On this cyanobacterial SnoaL-like domain-containing protein, the binder covers a surface of loops, flanked by strand and helix, that mixes aromatic, aliphatic and acidic side chains. The binder is a nanobody, and both chains are numbered sequentially, without an antibody scheme. Nothing here is measured: all structures and effects on binding are computed.

Target: MLSSQSSKSVDDLGDFTIEGISEATILQYFQSLNAGDFDATAALFAEDGVMHPPFESEIVGRDAIATYLKQEAQDIKAYPRQGIAETLENGEIQFQVTGKAQTSWCGVNVLWQFILNQQKQILYIKIKLLASPQELLNLRR

Starting nanobody: QLQLVESGGGLVQAGGSMRLSCAASRNSNIFLMGWHRQAPGKQRELVAKISDDSTEYADSVKGRFTISRDNTKNTVYLQMNSLKVEDTAVYYCAALVSAGLKSYWGQGTQVTVSS

This is the structural model for those sequences.
């Protein structure tokens, strides 16, 4: 139920990997989302953090984000594959993560764009649906 | 609430053709549409899916089936040519709504291919 692995400590917590991304907050976002623990997912955000789902208005604040995920993300499993980090002009770090999300009937290509503060909380995430694998390649430039 | 209504199924002889249609009850926010099928005693399988810029097909239907979409009518079509007995199944329309990636299913339409 919790963990059945023979190892413990960091290895148990950090078993999930994304090529090019070592930031624990990013890994924990996907792990909690996939576990359906949307309160834990929302807790990774700054108090006034923002989630921008595809084709919708921005959602501000932990409570609103948790409510949205409970309503809309029940049937989704995210499979991030790889990403990069870029330092912004203001010293915050943007992460661009690409991969797939699996729904009840199909997989879709996704770009997740995160901005983290110095406390490693999510200030902003934008979620973009990609129509084709070629679109993923174009976004890496 | 999105509703999907399939039509166009029925009985067809092997080697024949058939076109399925699926109409969505609203005309916005649909990212993907597609078709699944379930033959007797088998699990439901993806047949084809379509978005604005891409299509994908199951290997078993490539070259024989064509999916297309009329975005102004929120309707997806499956043109099935060179039908085989093993294509016999209930065909289900599915849609993925971009808001939260929510999935919707139709109730299905029977396709029976006789030898």
């Amino acid at each position: 139920m919790l963990s059945s692995q023979s190892s413990k400590s960091v290895d148990d917590l950090g078993d999930f990997t994304i090529e090019g991304i070592s930031e624990a907050t990013i890994l924990q976002y996907f792990q909690s989302l996939n576990a359906g623990d949307f309160d834990a997912t929302a807790a990774l955000f700054a108090e006034d953090g923002v989630m921008h789902p595809p084709f919708e208005s921005e959602i501000v604040g932990r409570d609103a984000i948790a409510t949205y995920l409970k309503q809309e993300a029940q049937d989704i499993k995210a499979y991030p594959r790889q990403g990069i980090a870029e330092t912004l002009e203001n010293g915050e770090i943007q992460f661009q993560v690409t991969g797939k999300a699996q729904t009840s009937w199909c997989g879709v290509n996704v770009l997740w764009q995160f901005i983290l503060n110095q406390q490693k909380q999510i200030l902003y995430i934008k979620i973009k649906l990609l129509a084709s694998p070629q679109e993923l390649l174009n976004l890496r430039r | 609430q999105l509703q999907l209504v399939e039509s166009g199924g029925g009985l067809v002889q092997a080697g024949g053709s058939m076109r399925l249609s699926c109409a969505a009850s609203r005309n916005s926010n649909i990212f993907l549409m597609g078709w699944h099928r379930q033959a007797p005693g088998k699990q439901r399988e993806l047949v084809a899916k379509i978005s604005d810029d891409s299509t994908e097909y199951a290997d078993s239907v490539k070259g024989r089936f064509t999916i297309s979409r009329d975005n102004t009518k929120n309707t997806v079509y499956l043109q099935m040519n060179s039908l085989k007995v093993e294509d016999t199944a209930v065909y289900y329309c599915a849609a993925l709504v971009s808001a939260g990636l929510k999935s919707y299913w139709g109730q299905g339409t029977q396709v029976t291919v006789s030898s």

Initially, binder Leu32, Ala94, Leu96 and several other residues gather around target Trp105. Binder Phe31 and Leu101 cover target strand residues Val108 and Leu129, while CDR3 reaches the target loop bearing Phe55 and Glu56.

## Round 1

Val97Thr+Ala99Ser+Ser103Thr alters CDR3, where Val97 has no steady partner, Ala99 rests on target Glu56 and Ser103 hydrogen-bonds to target Ser104. Our model suggests that this hinders recognition, so the starting design stays. No reliable pose emerges to explain why.

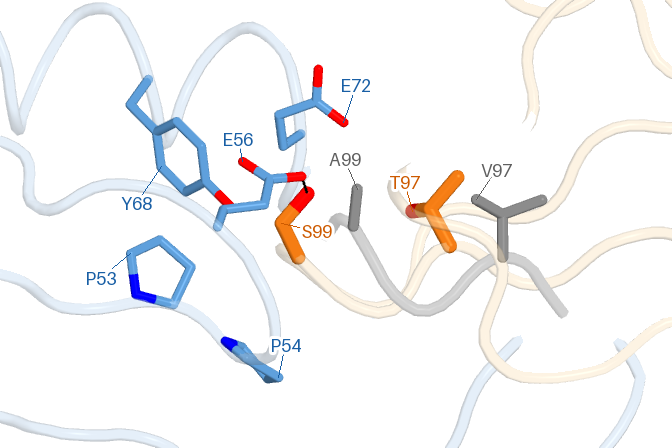
Ala99Ser and Val97Thr near target Glu56 and Tyr68, with old side chains gray, new ones orange and target residues blue. Here and below, any dashes link polar atoms that lie close in one sampled model; the text goes by what most predictions agree on, which may be fewer bonds.

## Round 2

Gly34Thr+Ser98Ile+Ala99Asn enlarges a CDR1 glycine grazing target Trp105 and two CDR3 residues lying against target Phe55 and Glu56. This binder is predicted to bind less tightly than the start. Its placement is uncertain, so crowding is only a guess.

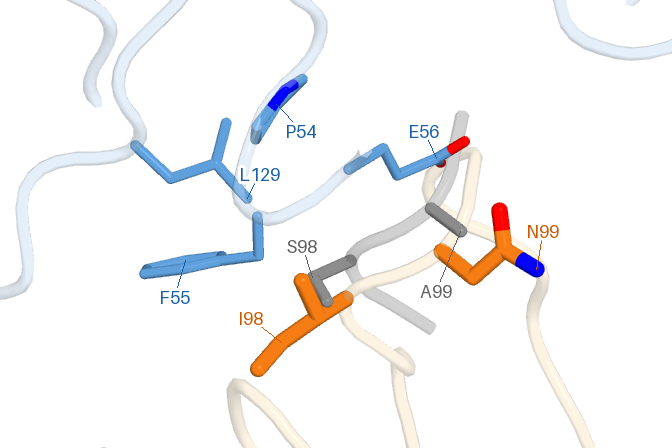
Ser98Ile and Ala99Asn beside target Phe55 and Glu56.

## Round 3

In Asn29Tyr+Phe31Met+Ser98Ala, CDR1's Asn29 has no steady contact, Phe31 covers target Val108 and Leu129, and Ser98 meets target Phe55. Afterwards, the modelled binder holds on far more tightly, and all three changes carry forward.

Tyr29 brushes target Phe55, while Met31 and Ala98 keep the old partners. Binder Leu96 gains target Cys106, Ala99 gains target Phe55, and Gly100 forms a backbone-to-backbone hydrogen bond with target Pro54, although binder His36, Leu46 and Lys49 lose contacts with target Trp105. Less polar surroundings may suit the target's Phe55 ring, but no single change can take the credit.

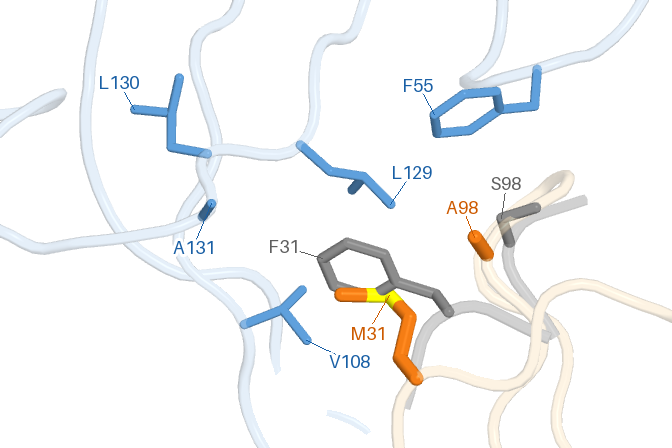
Phe31Met and Ser98Ala with target Phe55, Val108 and Leu129.

## Round 4

Ala95Leu+Ala99Asp+Gly100Met replaces CDR3 residues that respectively graze target Trp105, lean on Phe55 and bond to Pro54. Our model suggests that recognition suffers greatly against the best design so far, with no dependable pose. Aspartate might repel target Glu56, and methionine might strain a turn suited to glycine.

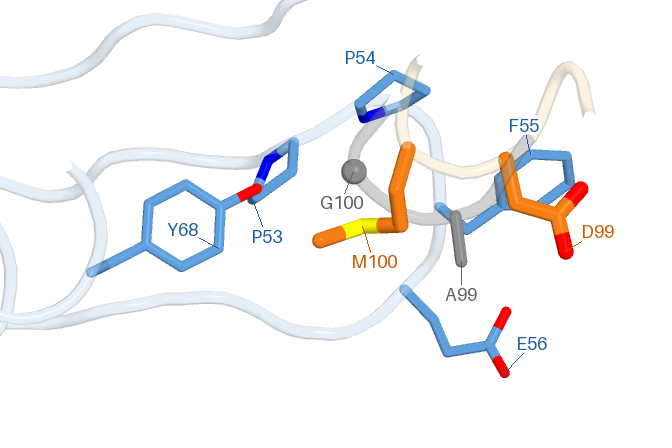
Gly100Met and Ala99Asp near target Pro54, Phe55 and Glu56.

## Round 5

Asp53Ser+Ala95Arg+Leu96Val changes CDR2's Asp53, which skims target Ala131, plus Ala95 beside target Trp105 and Leu96 on target Trp105 and Cys106. Binding is predicted to be much weaker. The pose is unresolved, but the shorter valine may fall short of leucine's partners.

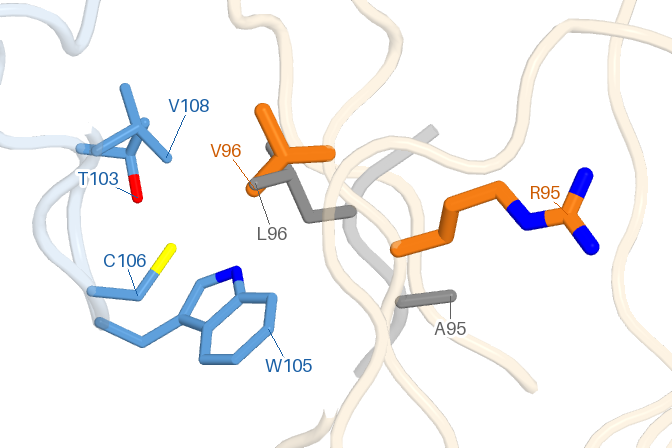
Leu96Val and Ala95Arg near target Trp105 and Cys106.

## Round 6

Ala99Ser alone adds a hydroxyl to the CDR3 residue resting on target Phe55. The binder is expected to hold on more loosely than the best design so far. Ser99 hydrogen-bonds to the backbone of target Phe55, but binder Lys102 loses its salt bridge to target Glu72. In this setting, the new bond apparently fails to repay that loss.

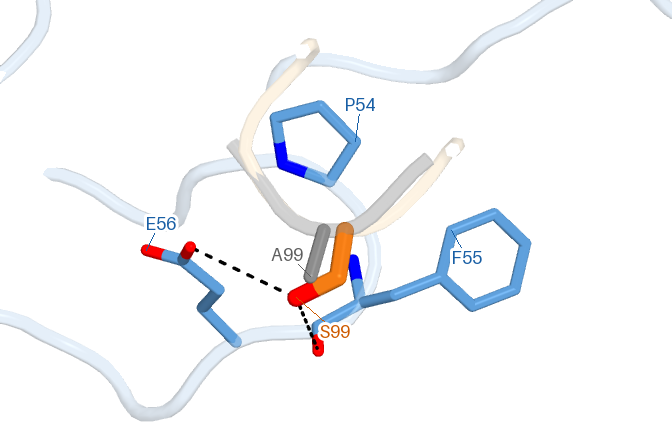
Ala99Ser beside target Pro54, Phe55 and Glu56.

## Round 7

Leu32Phe+Ala99Tyr+Gly100Phe puts rings at the CDR1 contact with target Cys106 and the CDR3 contacts with target Phe55 and Pro54. Our model suggests that this severely hinders recognition. No trustworthy pose results, and the rings may simply be too large for positions this close to the target.

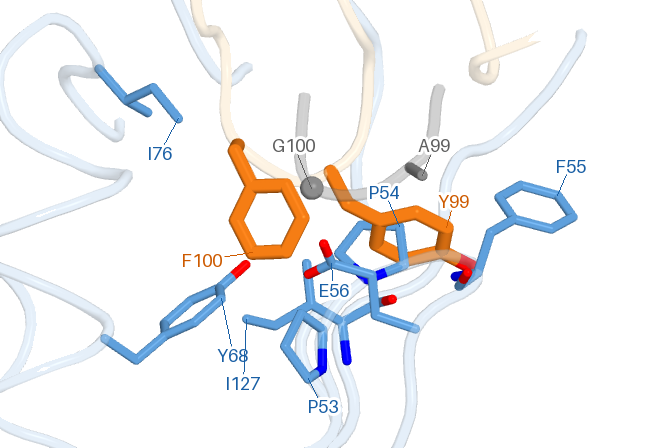
Ala99Tyr and Gly100Phe, laid onto the earlier pose, near target Pro54, Phe55 and Tyr68.

## Round 8

Tyr29Val+Gly100Ala+Lys102Tyr changes the residues that brush target Phe55, bond to Pro54 and pair with Glu72. This binder is predicted to bind far less tightly. Its contacts are uncertain, but tyrosine lacks the charge for a salt bridge, and even alanine may restrict the backbone at binder position 100.

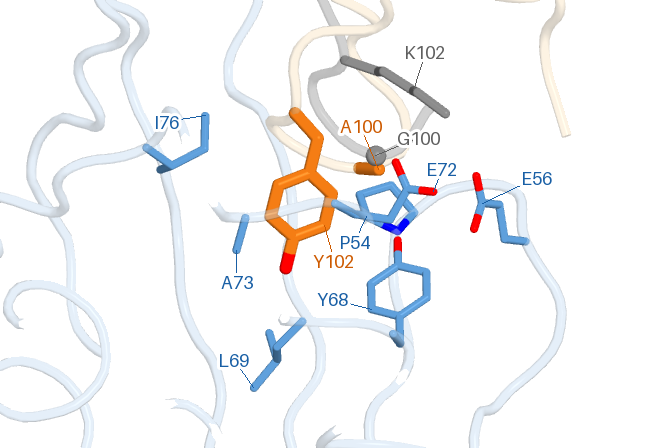
Gly100Ala and Lys102Tyr near target Pro54, Tyr68 and Glu72.

## Round 9

Asp53Ala+Leu96Val+Lys102Val shortens side chains that respectively skim target Ala131, cover Trp105 and Cys106, and pair with Glu72. The computed grip is far looser, with no settled pose. Losing both hydrophobic reach and a charge pair is a plausible cause.

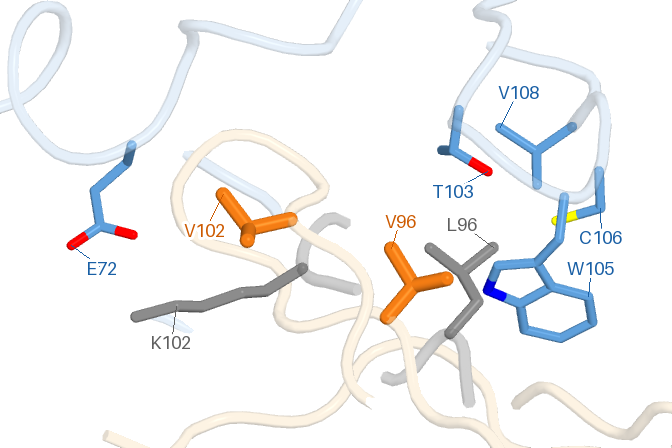
Leu96Val and Lys102Val with target Glu72, Trp105 and Cys106.

## Round 10

Leu32Ile+Ala95Arg+Ala98Val alters a contact with target Cys106, a light touch on Trp105 and a contact with Phe55. Our model suggests that this hinders recognition, so the round 3 design remains.

Ile32 adds target Trp105, Val98 adds target Leu129, and Arg95 only grazes target Trp105. Meanwhile binder Ala99 leaves target Phe55, so the branched valine may gain its contact at a neighbour's expense.

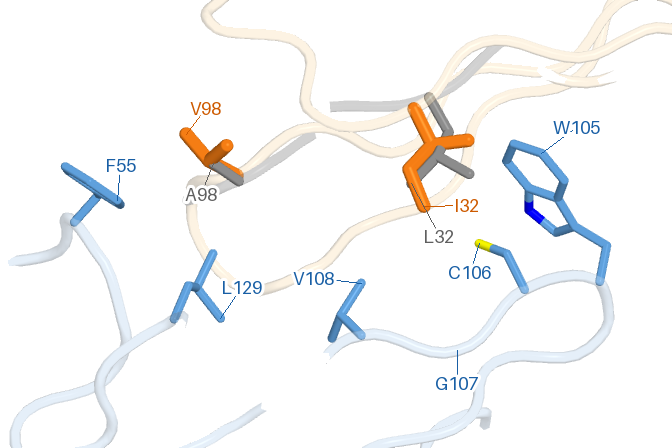
Leu32Ile and Ala98Val with target Phe55, Trp105, Cys106 and Leu129.

## Round 11

Met31Leu changes only the CDR1 residue lying across target Val108 and Leu129. This binder is predicted to bind more tightly and becomes the best design so far. Leu31 keeps just Leu129 of that target pair, while binder Leu101 gains target Pro54. The more compact, less flexible leucine may let CDR3 settle better.

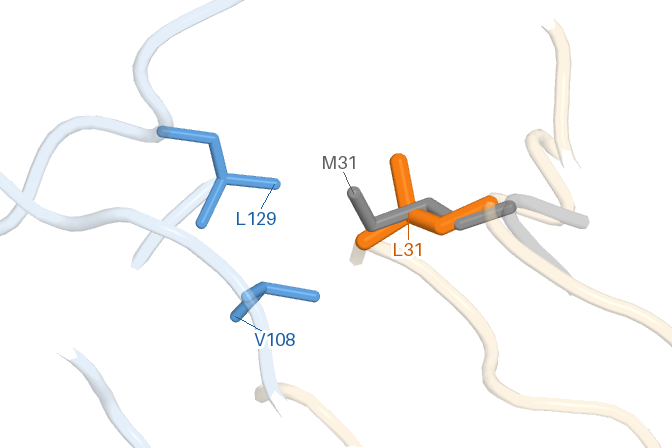
Met31Leu with target Val108 and Leu129.

## Round 12

In Leu32Ala+Ala99Ser+Ser103Thr, Leu32 currently covers target Trp105 and Cys106, Ala99 meets target Phe55 and Glu56, and Ser103 hydrogen-bonds to target Trp105. The modelled binder holds on more tightly, and these changes are kept.

Ala32 still touches target Trp105, and binder Thr103 both bonds to and presses against it, plausibly helped by its extra methyl. Ser99 now hydrogen-bonds to target Glu56. Binder Leu101 loses target Pro54, and the binder's own framework Trp105 leaves target Trp105. Since Ala99Ser alone is unfavorable in round 6, either its setting matters or the other changes outweigh it.

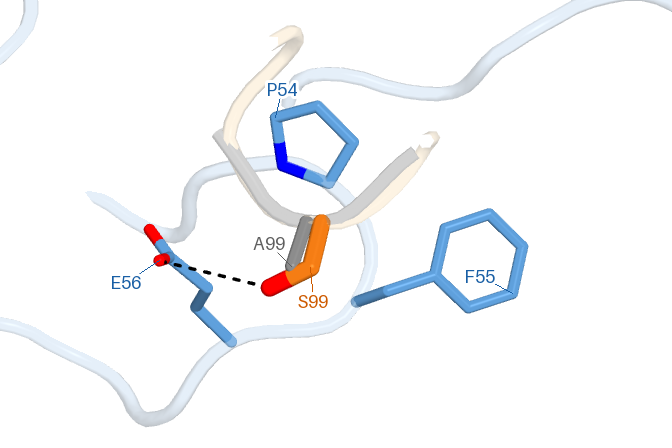
Ala99Ser near target Pro54, Phe55 and Glu56.

## Round 13

Tyr29Asn+Ala98Asn+Ser99Gly replaces two residues now resting on target Phe55, plus the partner of target Glu56. Our model suggests that recognition falls sharply. Asn29 only brushes target Phe55, Asn98 stays against it, and Gly99 merely skims target Pro54, Glu56 and Tyr68. Poorer nonpolar cover and the missing hydrogen bond probably both contribute.

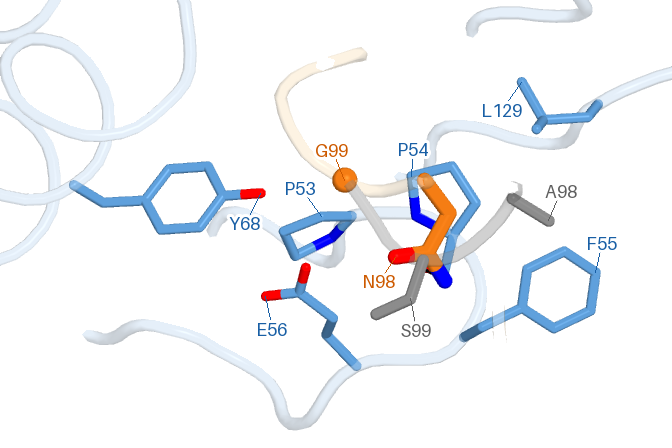
Ala98Asn and Ser99Gly near target Phe55 and Glu56.

## Round 14

Ala95Gly+Ser99Gln+Thr103Ile changes two CDR3 neighbours of target Trp105 and the serine bonded to target Glu56. Predicted binding is much weaker, and the pose is unreliable. Isoleucine lacks threonine's hydroxyl and glutamine reaches farther than serine, so both hydrogen bonds may suffer.

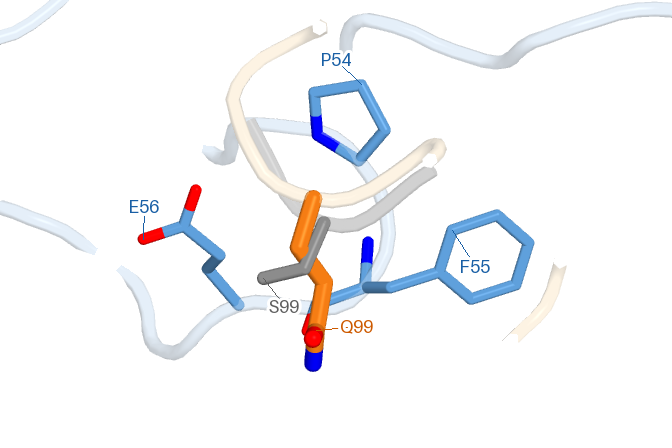
Ser99Gln beside target Pro54, Phe55 and Glu56.

## Round 15

Tyr29Phe+Gly34Pro+Ala95Leu alters the ring on target Phe55 and two small residues grazing target Trp105. The binder is expected to hold on far more loosely. No clear pose identifies the cause, though proline could distort the nanobody's own strand.

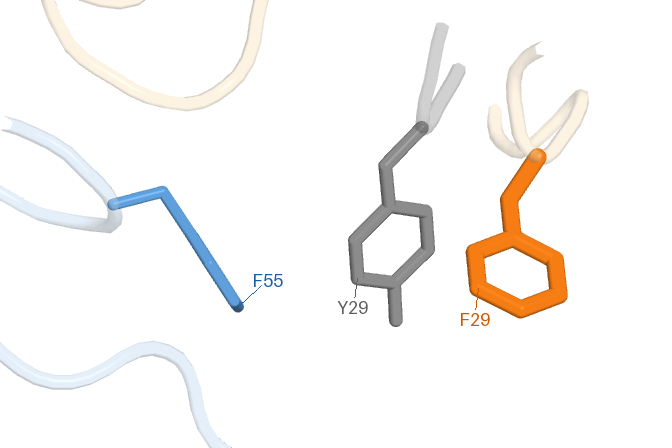
Tyr29Phe, laid onto the earlier pose, beside target Phe55.

## Round 16

Tyr29Asn+Ala32Leu+Ala98Gly changes two contacts with target Phe55 and the alanine on target Trp105. Our model suggests that this strongly hinders recognition.

Asn29 still meets target Phe55, Leu32 regains target Cys106, and binder Leu101 adds target Ile76. However, Gly98 only skims the target, and binder Gly100 loses its bond to target Pro54. The methyl of Ala98 may help seat this part of CDR3.

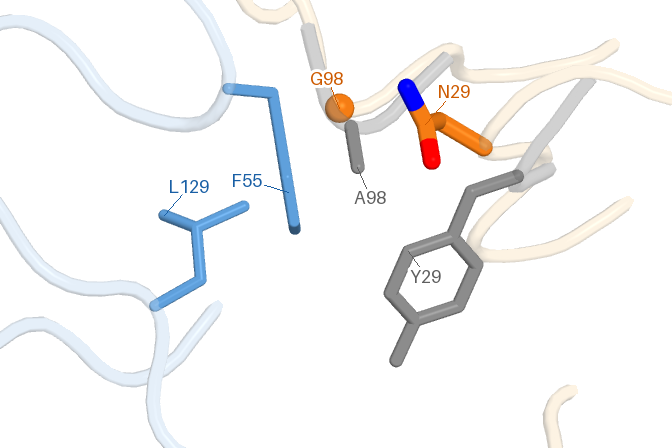
Ala98Gly and Tyr29Asn with target Phe55 and Leu129.

## Round 17

Gly34Val+Ala94Trp+Lys102Trp enlarges two small residues beside target Trp105 and replaces the lysine paired with target Glu72. This binder is predicted to bind far less tightly. Without a credible pose, crowding and the lost charge remain guesses at the cause.

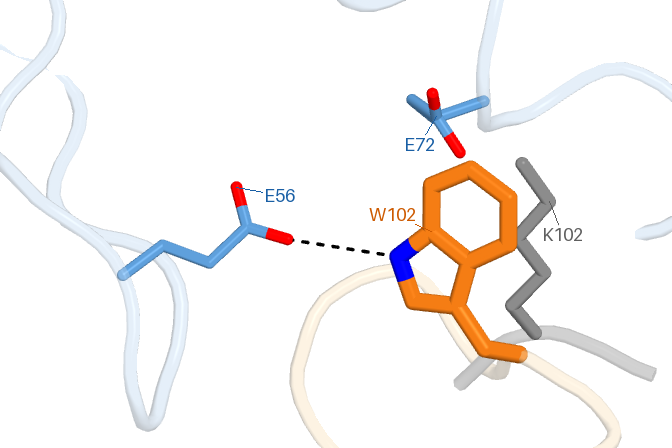
Lys102Trp near target Glu56 and Glu72.

## Round 18

Gly100Val+Leu101Met+Lys102Arg changes the CDR3 stretch that bonds to target Pro54, covers Val108 and Leu129, and pairs with Glu72. The computed hold is far looser, and the placement is uncertain. Methionine stays hydrophobic and arginine stays positive, which casts suspicion on Gly100Val without isolating it.

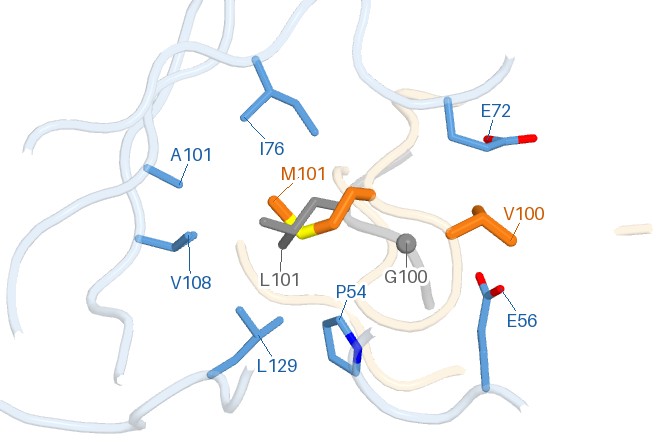
Leu101Met and Gly100Val near target Pro54, Val108 and Leu129.

## What the predictions favor

The best design overall comes from round 12 and is predicted to bind far better than the start. It carries Asn29Tyr+Phe31Leu+Leu32Ala+Ser98Ala+Ala99Ser+Ser103Thr, and its interface is modelled with confidence.

Final nanobody: QLQLVESGGGLVQAGGSMRLSCAASRNSYILAMGWHRQAPGKQRELVAKISDDSTEYADSVKGRFTISRDNTKNTVYLQMNSLKVEDTAVYYCAALVASGLKTYWGQGTQVTVSS

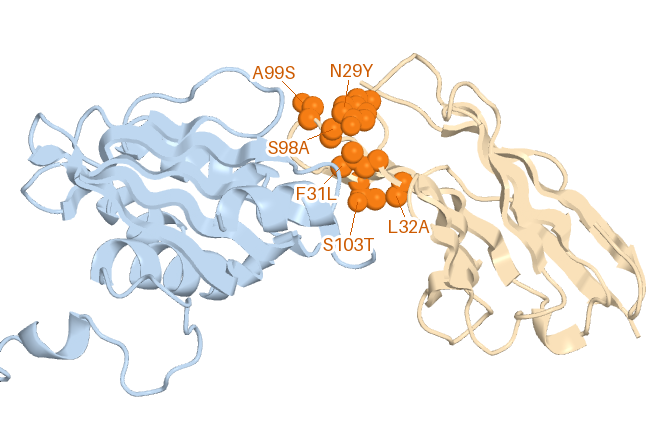
The final complex, with the target pale blue, the binder pale orange and side chains that differ from the start as orange spheres.

The predictions favor surrounding target Trp105 with binder Ala32, Ala94, Leu96 and Thr103, supported by His36 and Lys49. Target Phe55 is best served by a ring and a small nonpolar side chain, binder Tyr29 and Ala98. Over target Leu129, they favor leucines at binder positions 31 and 101, with Met31Leu the only improvement traced to a single change. Three polar links complete the interface: binder Ser99 to target Glu56, binder Gly100 to the backbone of target Pro54, and binder Lys102 to target Glu72.

They disfavor bulk at binder positions 34, 94, 95 and 99, shortening Leu96, and replacing Gly100 or Lys102, although all of that evidence comes from combined changes. Avoid chasing extra contacts at the expense of the backbone bond or the salt bridge.